# Designing a minibinder against a carbamoyltransferase domain protein

A lysine at the very end of the target chain marks this binding site. Around it lie proline-bearing loops, strands carrying a leucine and a tryptophan, and a helix presenting two glutamines. The target is a carbamoyltransferase C-terminal domain-containing protein from Actinomycetes, possibly a single domain of it, and the binder is a helical minibinder of 94 residues.

Target sequence: MTRGFDTPARTNTSDRSHGLATSRAVGKIAESGLFDEVFVPPAPGDAGTAIGAAATVHLQASPLPLSGIVGACYLGPSFAGHLPDLTRWPQLSELPVPGDPAEFLADQIAQGDIVGLFRGRIEAGPRALGNRSILASPLEPGVVARLNDTVKYREPFRPFAPMVTAERAAEYFTLGQESPYMSMASGVTALAREQIPAVVHANGTARVQTVTKDDNSFVHAVLESFARRTGVPVLINTSLNVKGKPICGPPDMALECLAESGLDALLLEGRWITK

Starting binder: SRLERLLEELLEVLEDPDDEDFDERVRAANDELMEEYESIDPSDFDEFIHMAFQLLRKRVDKLLAAKTPEEFDLFRDVAMRVVRKLIRELRSMS

Structure prediction before any mutation:
Amino acid sequence: MTRGFDTPARTNTSDRSHGLATSRAVGKIAESGLFDEVFVPPAPGDAGTAIGAAATVHLQASPLPLSGIVGACYLGPSFAGHLPDLTRWPQLSELPVPGDPAEFLADQIAQGDIVGLFRGRIEAGPRALGNRSILASPLEPGVVARLNDTVKYREPFRPFAPMVTAERAAEYFTLGQESPYMSMASGVTALAREQIPAVVHANGTARVQTVTKDDNSFVHAVLESFARRTGVPVLINTSLNVKGKPICGPPDMALECLAESGLDALLLEGRWITK
Amino acid sequence: SRLERLLEELLEVLEDPDDEDFDERVRAANDELMEEYESIDPSDFDEFIHMAFQLLRKRVDKLLAAKTPEEFDLFRDVAMRVVRKLIRELRSMS
């Protein structure tokens, strides 16, 4: 409710600048230097309009980062402390996680495992952002084909969205800013075309998620650990679900997803559940 | 290593379910594998690898005790998954 909100002379979206031309590509606007940062809210479609309006007003009124709003995408219920009951699925077993869970998870993904990640509060919007996600290596075409064929039940060539450490995002993606919610399409660098074509759409773009330690410290650690093993700070991130079903909210949905799909394992609140 | 080779031999047997000697060959390959595993200094492996070998033993036992085609296919699949995981783990250590 606000103005055009609310603040006003804030300038019409703000009157402080008429450089917010809706016809410009996001990348061109960011490269122009007209704004400190272009913010796209966590749910930019019809459902996200109110959040986007509030965030726009905040950016115009404050130099401080929107870290609190970035965390807003993780507002769903938490199941910390839940102990999995595996008796319903005789094919599932728990194995111990030796050492640092982020290092262990990165190692398993580097070996070619397709792994569900279930931790903390569920994402509020339509995108998986690391708390109800499937993570996989972008480096092997066989892994991408298997994820499409056995989990998403779609064409084996369909690309998946990347997540990348914010610190190294410019090596692979040309967006020029953070994109914590996968809300913007980015161009890709020559390095990305060479090393991670599995995340590049036919038109040469990717819907990238950048991750800082403040955004999600565990996922950031996984990305750093994967980069130490492979040289590449990028993982495939897609929703923890089988095609046509909602993202797995409670633990039993995630266990069922593991048991009945081509997932190899699930890191469920720090516990490693494997087939 | 000998352990890695024995894992590969068990995998090869598991991949041929139509062999008329399947149960005998799985049991023989698994017994030899477990004998070799048990002969190795336990400090050579972390807890994940030790528990994965125990899981493999359990899955082979369930496979050989399967009462339906569905149980047979299920436990064969998950036994092969653990064997492949162990092969990858051993290769990454050497």
């Amino acid at each position: 409710m606000t103005r055009g909100f609310d603040t006003p002379a804030r300038t019409n979206t703000s009157d402080r600048s008429h450089g917010l031309a809706t016809s410009r590509a996001v990348g061109k606007i960011a490269e122009s230097g007209l704004f400190d940062e272009v913010f796209v809210p966590p749910a930019p479609g019809d459902a996200g309009t109110a959040i986007g309006a509030a965030a726009t007003v905040h950016l115009q009124a404050s130099p401080l980062p929107l870290s609190g709003i970035v965390g807003a995408c993780y507002l769903g219920p938490s199941f910390a402390g839940h102990l999995p009951d595996l008796t319903r699925w005789p094919q599932l077993s728990e194995l111990p996680v030796p050492g640092d869970p982020a290092e262990f998870l990165a190692d398993q993904i580097a070996q070619g495992d397709i792994v569900g990640l279930f931790r903390g509060r569920i994402e509020a919007g339509p995108r998986a952002l690391g708390n109800r996600s499937i993570l996989a290596s972008p480096l092997e075409p066989g892994v991408v084909a298997r994820l499409n064929d056995t989990v998403k039940y779609r064409e084996p060539f369909r690309p998946f969205a990347p997540m990348v450490t914010a610190e190294r995002a410019a090596e692979y993606f040309t967006l020029g800013q953070e994109s914590p919610y996968m809300s913007m399409a980015s161009g890709v660098t020559a390095l990305a075309r060479e090393q991670i074509p599995a995340v590049v759409h036919a038109n040469g773009t990717a819907r990238v998620q950048t991750v800082t330690k403040d955004d999600n410290s565990f996922v950031h650690a996984v990305l750093e650990s994967f980069a130490r093993r492979t040289g590449v700070p990028v993982l495939i991130n897609t929703s923890l679900n089988v095609k046509g079903k909602p993202i797995c909210g409670p633990p039993d949905m995630a266990l069922e997803c593991l048991a009945e799909s081509g997932l190899d394992a699930l890191l469920l609140e720090g516990r490693w559940i494997t087939k | 290593s000998r352990l890695e080779r024995l894992l590969e031999e068990l995998l090869e047997v598991l991949e041929d379910p139509d062999d008329e000697d399947f149960d005998e060959r799985v049991r023989a390959a698994n017994d030899e594998l477990m004998e070799e595993y048990e002969s190795i200094d336990p400090s050579d492996f972390d807890e994940f690898i030790h528990m994965a070998f125990q899981l493999l033993r359990k899955r082979v036992d369930k496979l050989l005790a399967a009462k339906t085609p569905e149980e047979f296919d299920l436990f064969r699949d998950v036994a092969m998954r653990v064997v492949r995981k162990l092969i990858r783990e051993l290769r990454s250590m050497s």

All structures here are computed, and every outcome comes from comparing predicted interfaces, not from measurement. Each trial mutates the reference, meaning the best design so far, and is judged against it.

## The contact faces of helices 3 and 4

Trial 1. Binder K85, in helix 4, hydrogen-bonds to target Q108 and Q111 and forms a salt bridge with D113. What does K85Q do?

Result: Predicted affinity decreases sharply, and the binder can no longer be placed reliably on the target. Glutamine can form hydrogen bonds, but it is shorter and uncharged, so the site probably depends on lysine's reach, its charge or both.

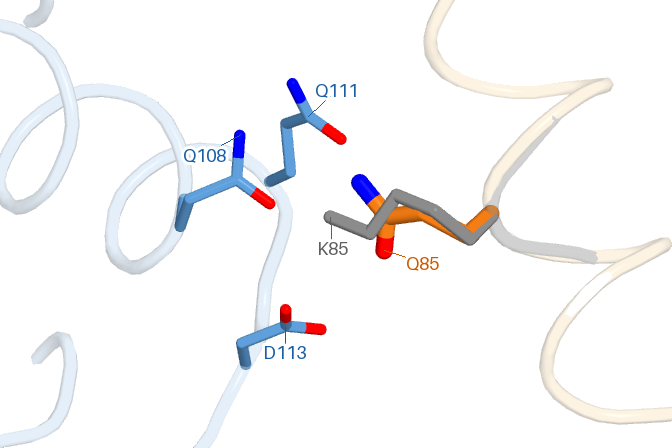
K85Q overlaid on the reference pose near target Q108, Q111 and D113, with the old side chain gray, the new one orange and target residues blue. Each close-up shows one of several predicted models, with close polar atoms joined by dashes; the discussion ignores those that don't recur across predictions.

Trial 2. Binder F75, also in helix 4, rests against P90 in a target loop. How does F75V fare?

Result: It scores below the reference, and its position on the target is uncertain. Aromatic rings stack well on proline, and valine is probably too short to cover the same surface.

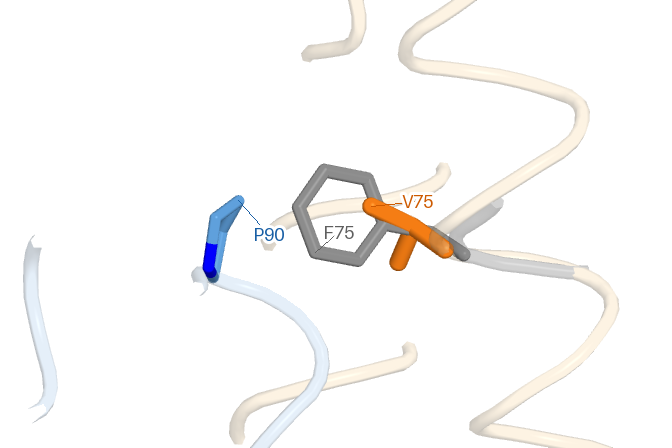
F75V beside target P90.

Trial 3. From helix 3, binder R59 hydrogen-bonds to the backbone of target Q91 and K275. What follows from R59Q?

Result: The mutation is predicted to diminish binding greatly, and no dependable arrangement of the complex emerges. Arginine's long, many-donor side chain links two separate stretches of the target, a span that glutamine likely cannot match.

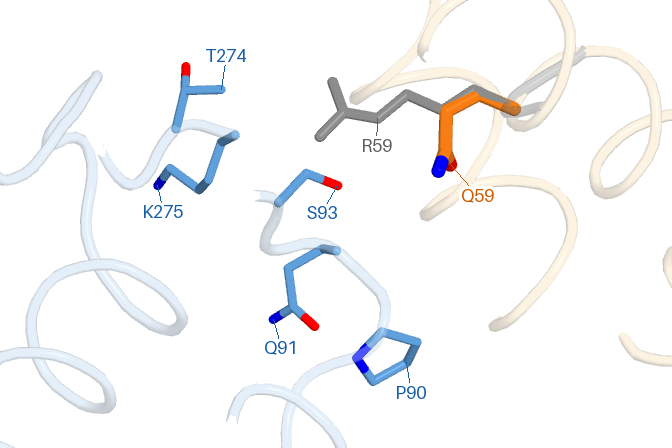
R59Q overlaid on the reference pose, with target P90, Q91, S93 and K275.

## The patch around target L95 and P98

Trial 4. Binder D46 sits in the loop before helix 3 and touches target P98. What is the effect of D46N?

Result: Predicted affinity increases greatly, and this variant becomes the reference. N46 touches the same proline, so the contacts do not explain the gain. One possibility is that a neutral amide costs less than a charged carboxylate to hold against a nonpolar ring.

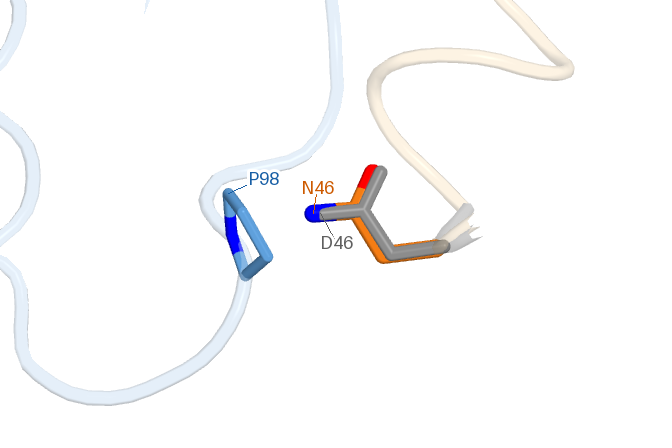
D46N beside target P98.

Trial 5. Binder M51, in helix 3, lies against target P96. What happens when M51G removes the side chain?

Result: The variant scores about level with the reference and is not kept. G51 only grazes target L95, while binder E47 picks up a contact with target P98, which may offset the lost packing.

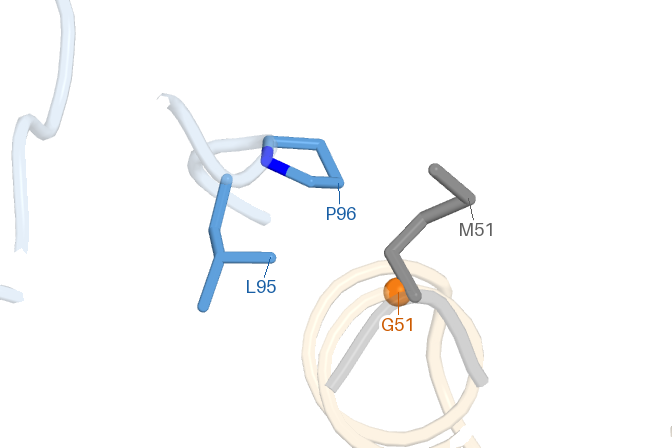
M51G with target L95 and P96.

Trial 6. Binder F48, in helix 3, nestles among target L95, P98 and F104. How does F48L compare?

Result: It scores far below the reference, with no trustworthy placement on the target. Leucine is also hydrophobic, which suggests that this patch needs the size or flat shape of the aromatic ring.

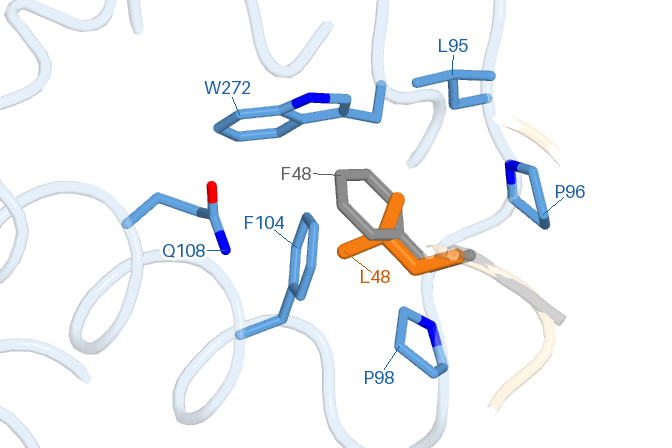
F48L overlaid on the reference pose, with target L95, P98, F104 and their neighbours.

Trial 7. Binder A52, one turn further along, makes only glancing contact with target L95. What does A52Y do?

Result: Predicted affinity decreases. Y52 lies against L95 and hydrogen-bonds to target W272, and binder M51 and R59 also gain contacts. However, binder N46, E47 and F48 lose their contacts with target P98, P96 and L95, respectively. The bulky ring may shift the start of the helix, costing more than it adds.

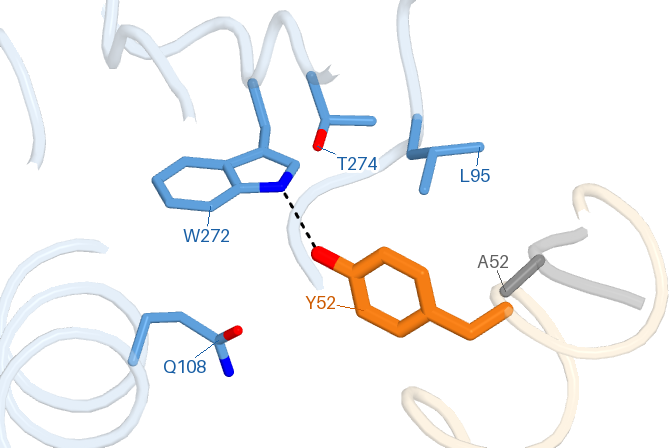
A52Y with target L95, Q108, W272 and T274.

## Helix 3 and the scaffold

Trial 8. Neither binder L33, in helix 2, nor K62, in helix 3, touches the target consistently. What comes of L33V+K62Q?

Result: The pair is predicted to boost binding and joins D46N in the reference. Q62 hydrogen-bonds to the backbone of target P90, while V33 still has no lasting target contact. Binder R59 trades its backbone bond to target K275 for one to P90 and settles against Q91, which binder V78 no longer touches. A better hold on this loop is a plausible cause, although neither mutation is tested alone.

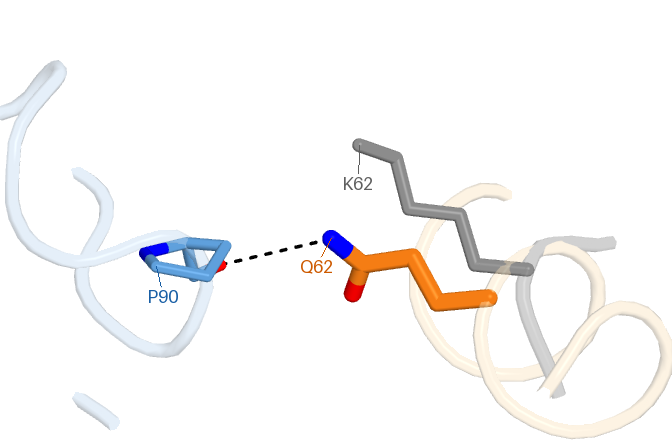
K62Q beside target P90.

Trial 9. Binder M51 still rests on target P96. What does M51G do in this background?

Result: This time it scores above the reference and is carried forward. G51 again just brushes target L95 and binder E47 again gains target P98, but now binder F48 also reaches target Q108. Removing the methionine may let its neighbours settle closer, with a benefit that appears to depend on L33V+K62Q being present.

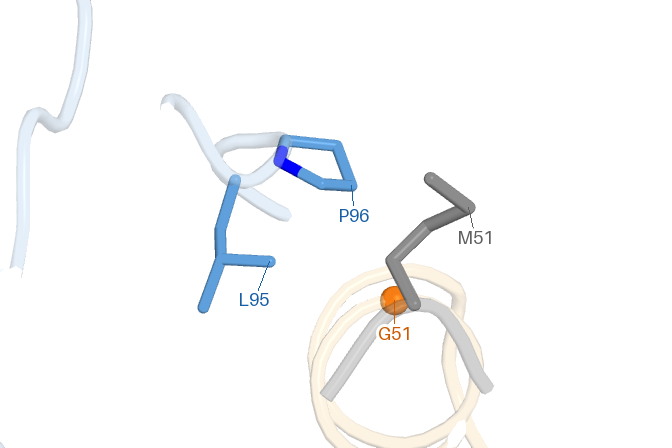
M51G in the L33V+D46N+K62Q background, with target L95 and P96.

## Charged and aromatic positions on both contact helices

Trial 10. Binder F48 now contacts target L95, P98, F104 and Q108, while binder K85 bonds to target Q108, Q111 and D113. How does F48N+K85Y fare?

Result: Predicted affinity decreases steeply, leaving the binder's placement unresolved. Asparagine puts a small polar group at a hydrophobic patch, and tyrosine cannot form the salt bridge. Both probably contribute, given the earlier single mutations at these positions, but their shares cannot be separated.

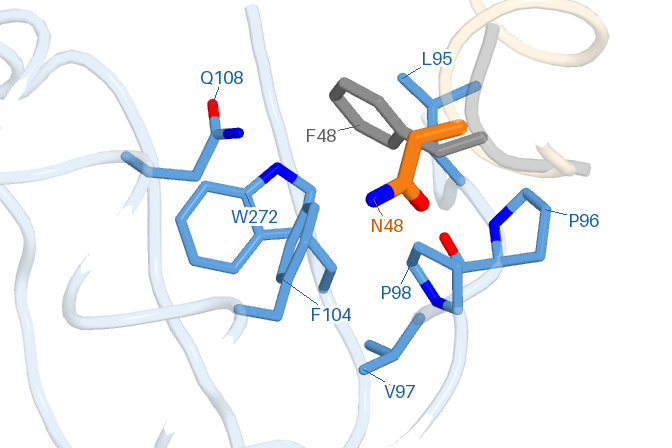
F48N overlaid on the reference pose, with target L95, P98, F104, Q108 and their neighbours.

Trial 11. Binder R81, in helix 4, forms a salt bridge with target D264 and lies against target K275, close to that lysine's positive charge. What is the effect of R81L?

Result: The variant scores far below the reference. L81 still touches K275, but the salt bridge is gone, as is a hydrogen bond from binder K58 to target S93. Pairing with D264 seems to be worth more than relief from the nearby like charge.

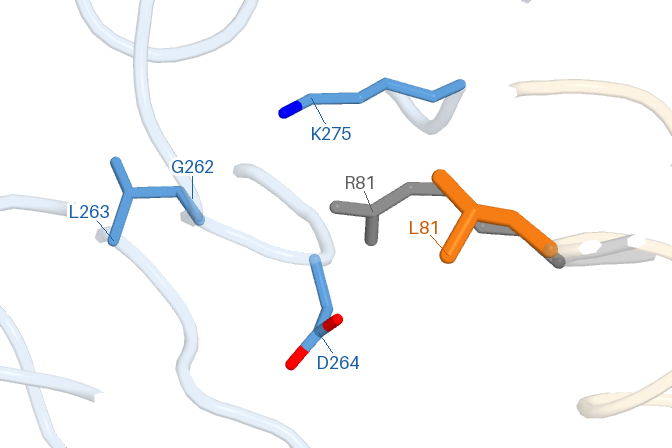
R81L with target G262, L263, D264 and K275.

Trial 12. Binder K58, in helix 3, hydrogen-bonds to target S93, and binder F75 covers target P90. What follows from K58R+F75L?

Result: Together they are predicted to diminish binding. R58 hardly reaches S93, and L75 has no regular contact with the target. Binder Q62 also loses its bond to P90, although binder V78 regains target Q91. Either mutation could be responsible, since each keeps its chemical class but gives up a specific interaction.

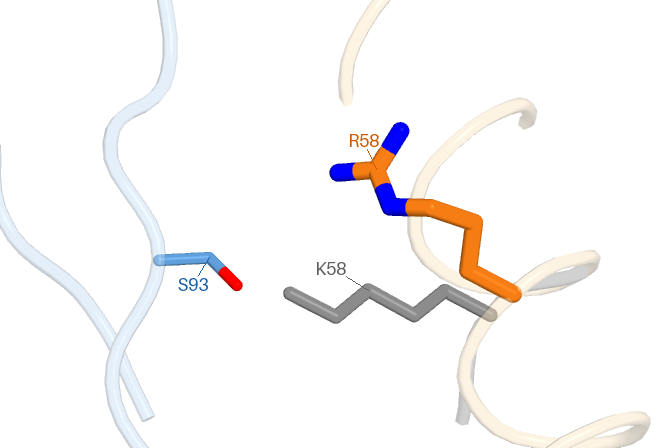
K58R beside target S93.

Trial 13. Binder R81 sits by both the acidic D264 and the basic K275 of the target. What happens when R81D reverses its charge?

Result: Predicted affinity decreases markedly, and the complex has no well-defined arrangement. Aspartate might in principle attract K275, but it is short and likely repels D264. As with leucine, the salt bridge to D264 is no longer possible.

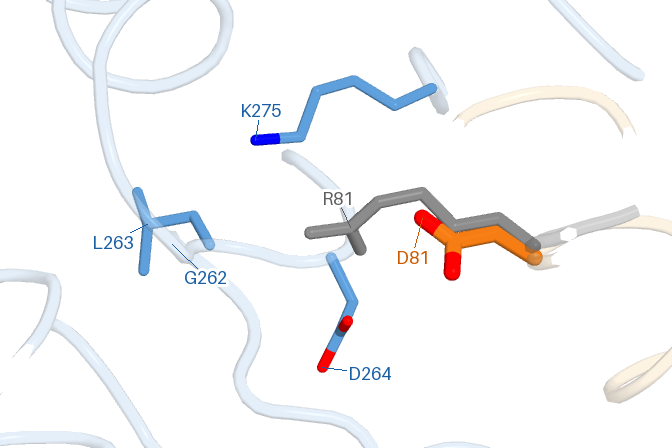
R81D overlaid on the reference pose, with target G262, L263, D264 and K275.

Trial 14. Binder E47, in helix 3, touches target P96 and P98, while binder R81 engages target D264 and K275. How does E47V+R81W compare?

Result: It scores far below the reference and cannot be positioned with confidence. Tryptophan offers bulk but no charge for D264, which fits the other mutations of R81. Valine, a poor helix former, may add a cost, but its separate effect is unknown.

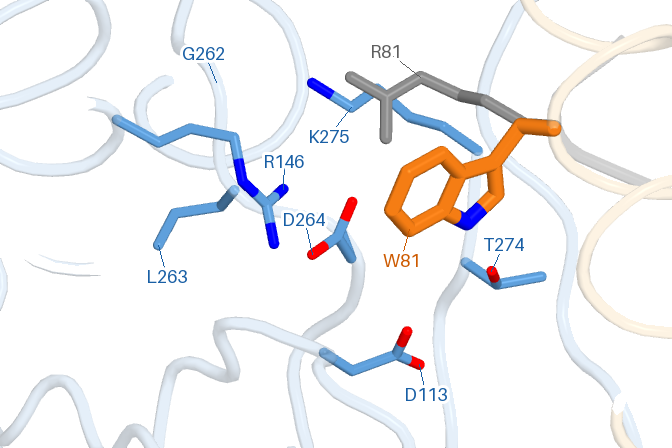
R81W overlaid on the reference pose, with target D113, R146, D264, K275 and their neighbours.

Trial 15. Binder R59 bonds to the backbone of target P90 and Q91 and leans on Q91, while binder K85 holds target Q108, Q111 and D113. What does R59T+K85F do?

Result: The combination is predicted to diminish binding severely, and where the binder sits is unclear. Threonine is probably too short to reach the loop backbone, and phenylalanine supplies neither charge nor a hydrogen-bond donor. The loss cannot be assigned to either alone.

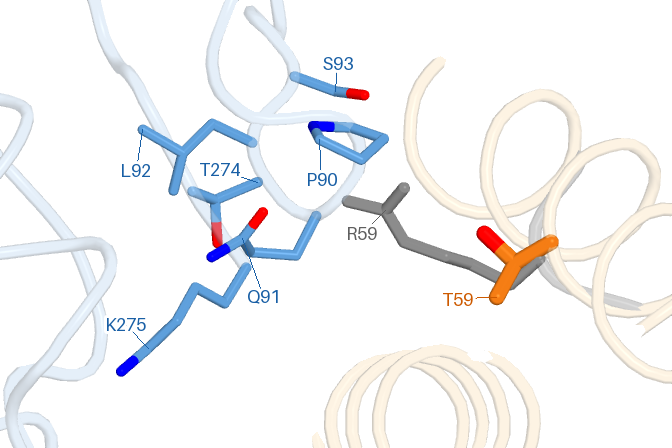
R59T overlaid on the reference pose, with target P90, Q91, S93, K275 and their neighbours.

## The whole interface

The best design overall comes from trial 9. It carries L33V+D46N+M51G+K62Q, scores far above the starting binder and has a confidently predicted interface.

Final binder: SRLERLLEELLEVLEDPDDEDFDERVRAANDEVMEEYESIDPSDFNEFIHGAFQLLRKRVDQLLAAKTPEEFDLFRDVAMRVVRKLIRELRSMS

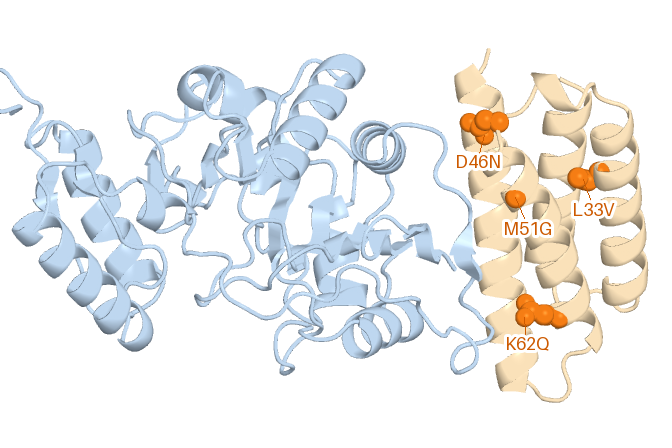
The final complex, with the target pale blue, the binder pale orange and the side chains that differ from the start as orange spheres.

On binder helix 4, the predictions favor long, positively charged side chains: R81 for target D264, and K85 for target Q108, Q111 and D113. They also favor aromatic rings at two binder positions, F48 against target L95, P98 and F104, and F75 against target P90.

On helix 3, they favor hydrogen-bond donors facing the target stretch from P90 to S93. The evidence is clearest for binder R59, since K58 and Q62 are tested only alongside other mutations. Near target P98, the binder does best with neutral N46 and small A52, plus G51 once L33V+K62Q is present.

The predictions argue against removing or reversing the charge at binder position 81, removing it at 85, shortening R59, shrinking either aromatic contact, or putting a bulky ring at position 52, where new contacts come at the expense of existing ones.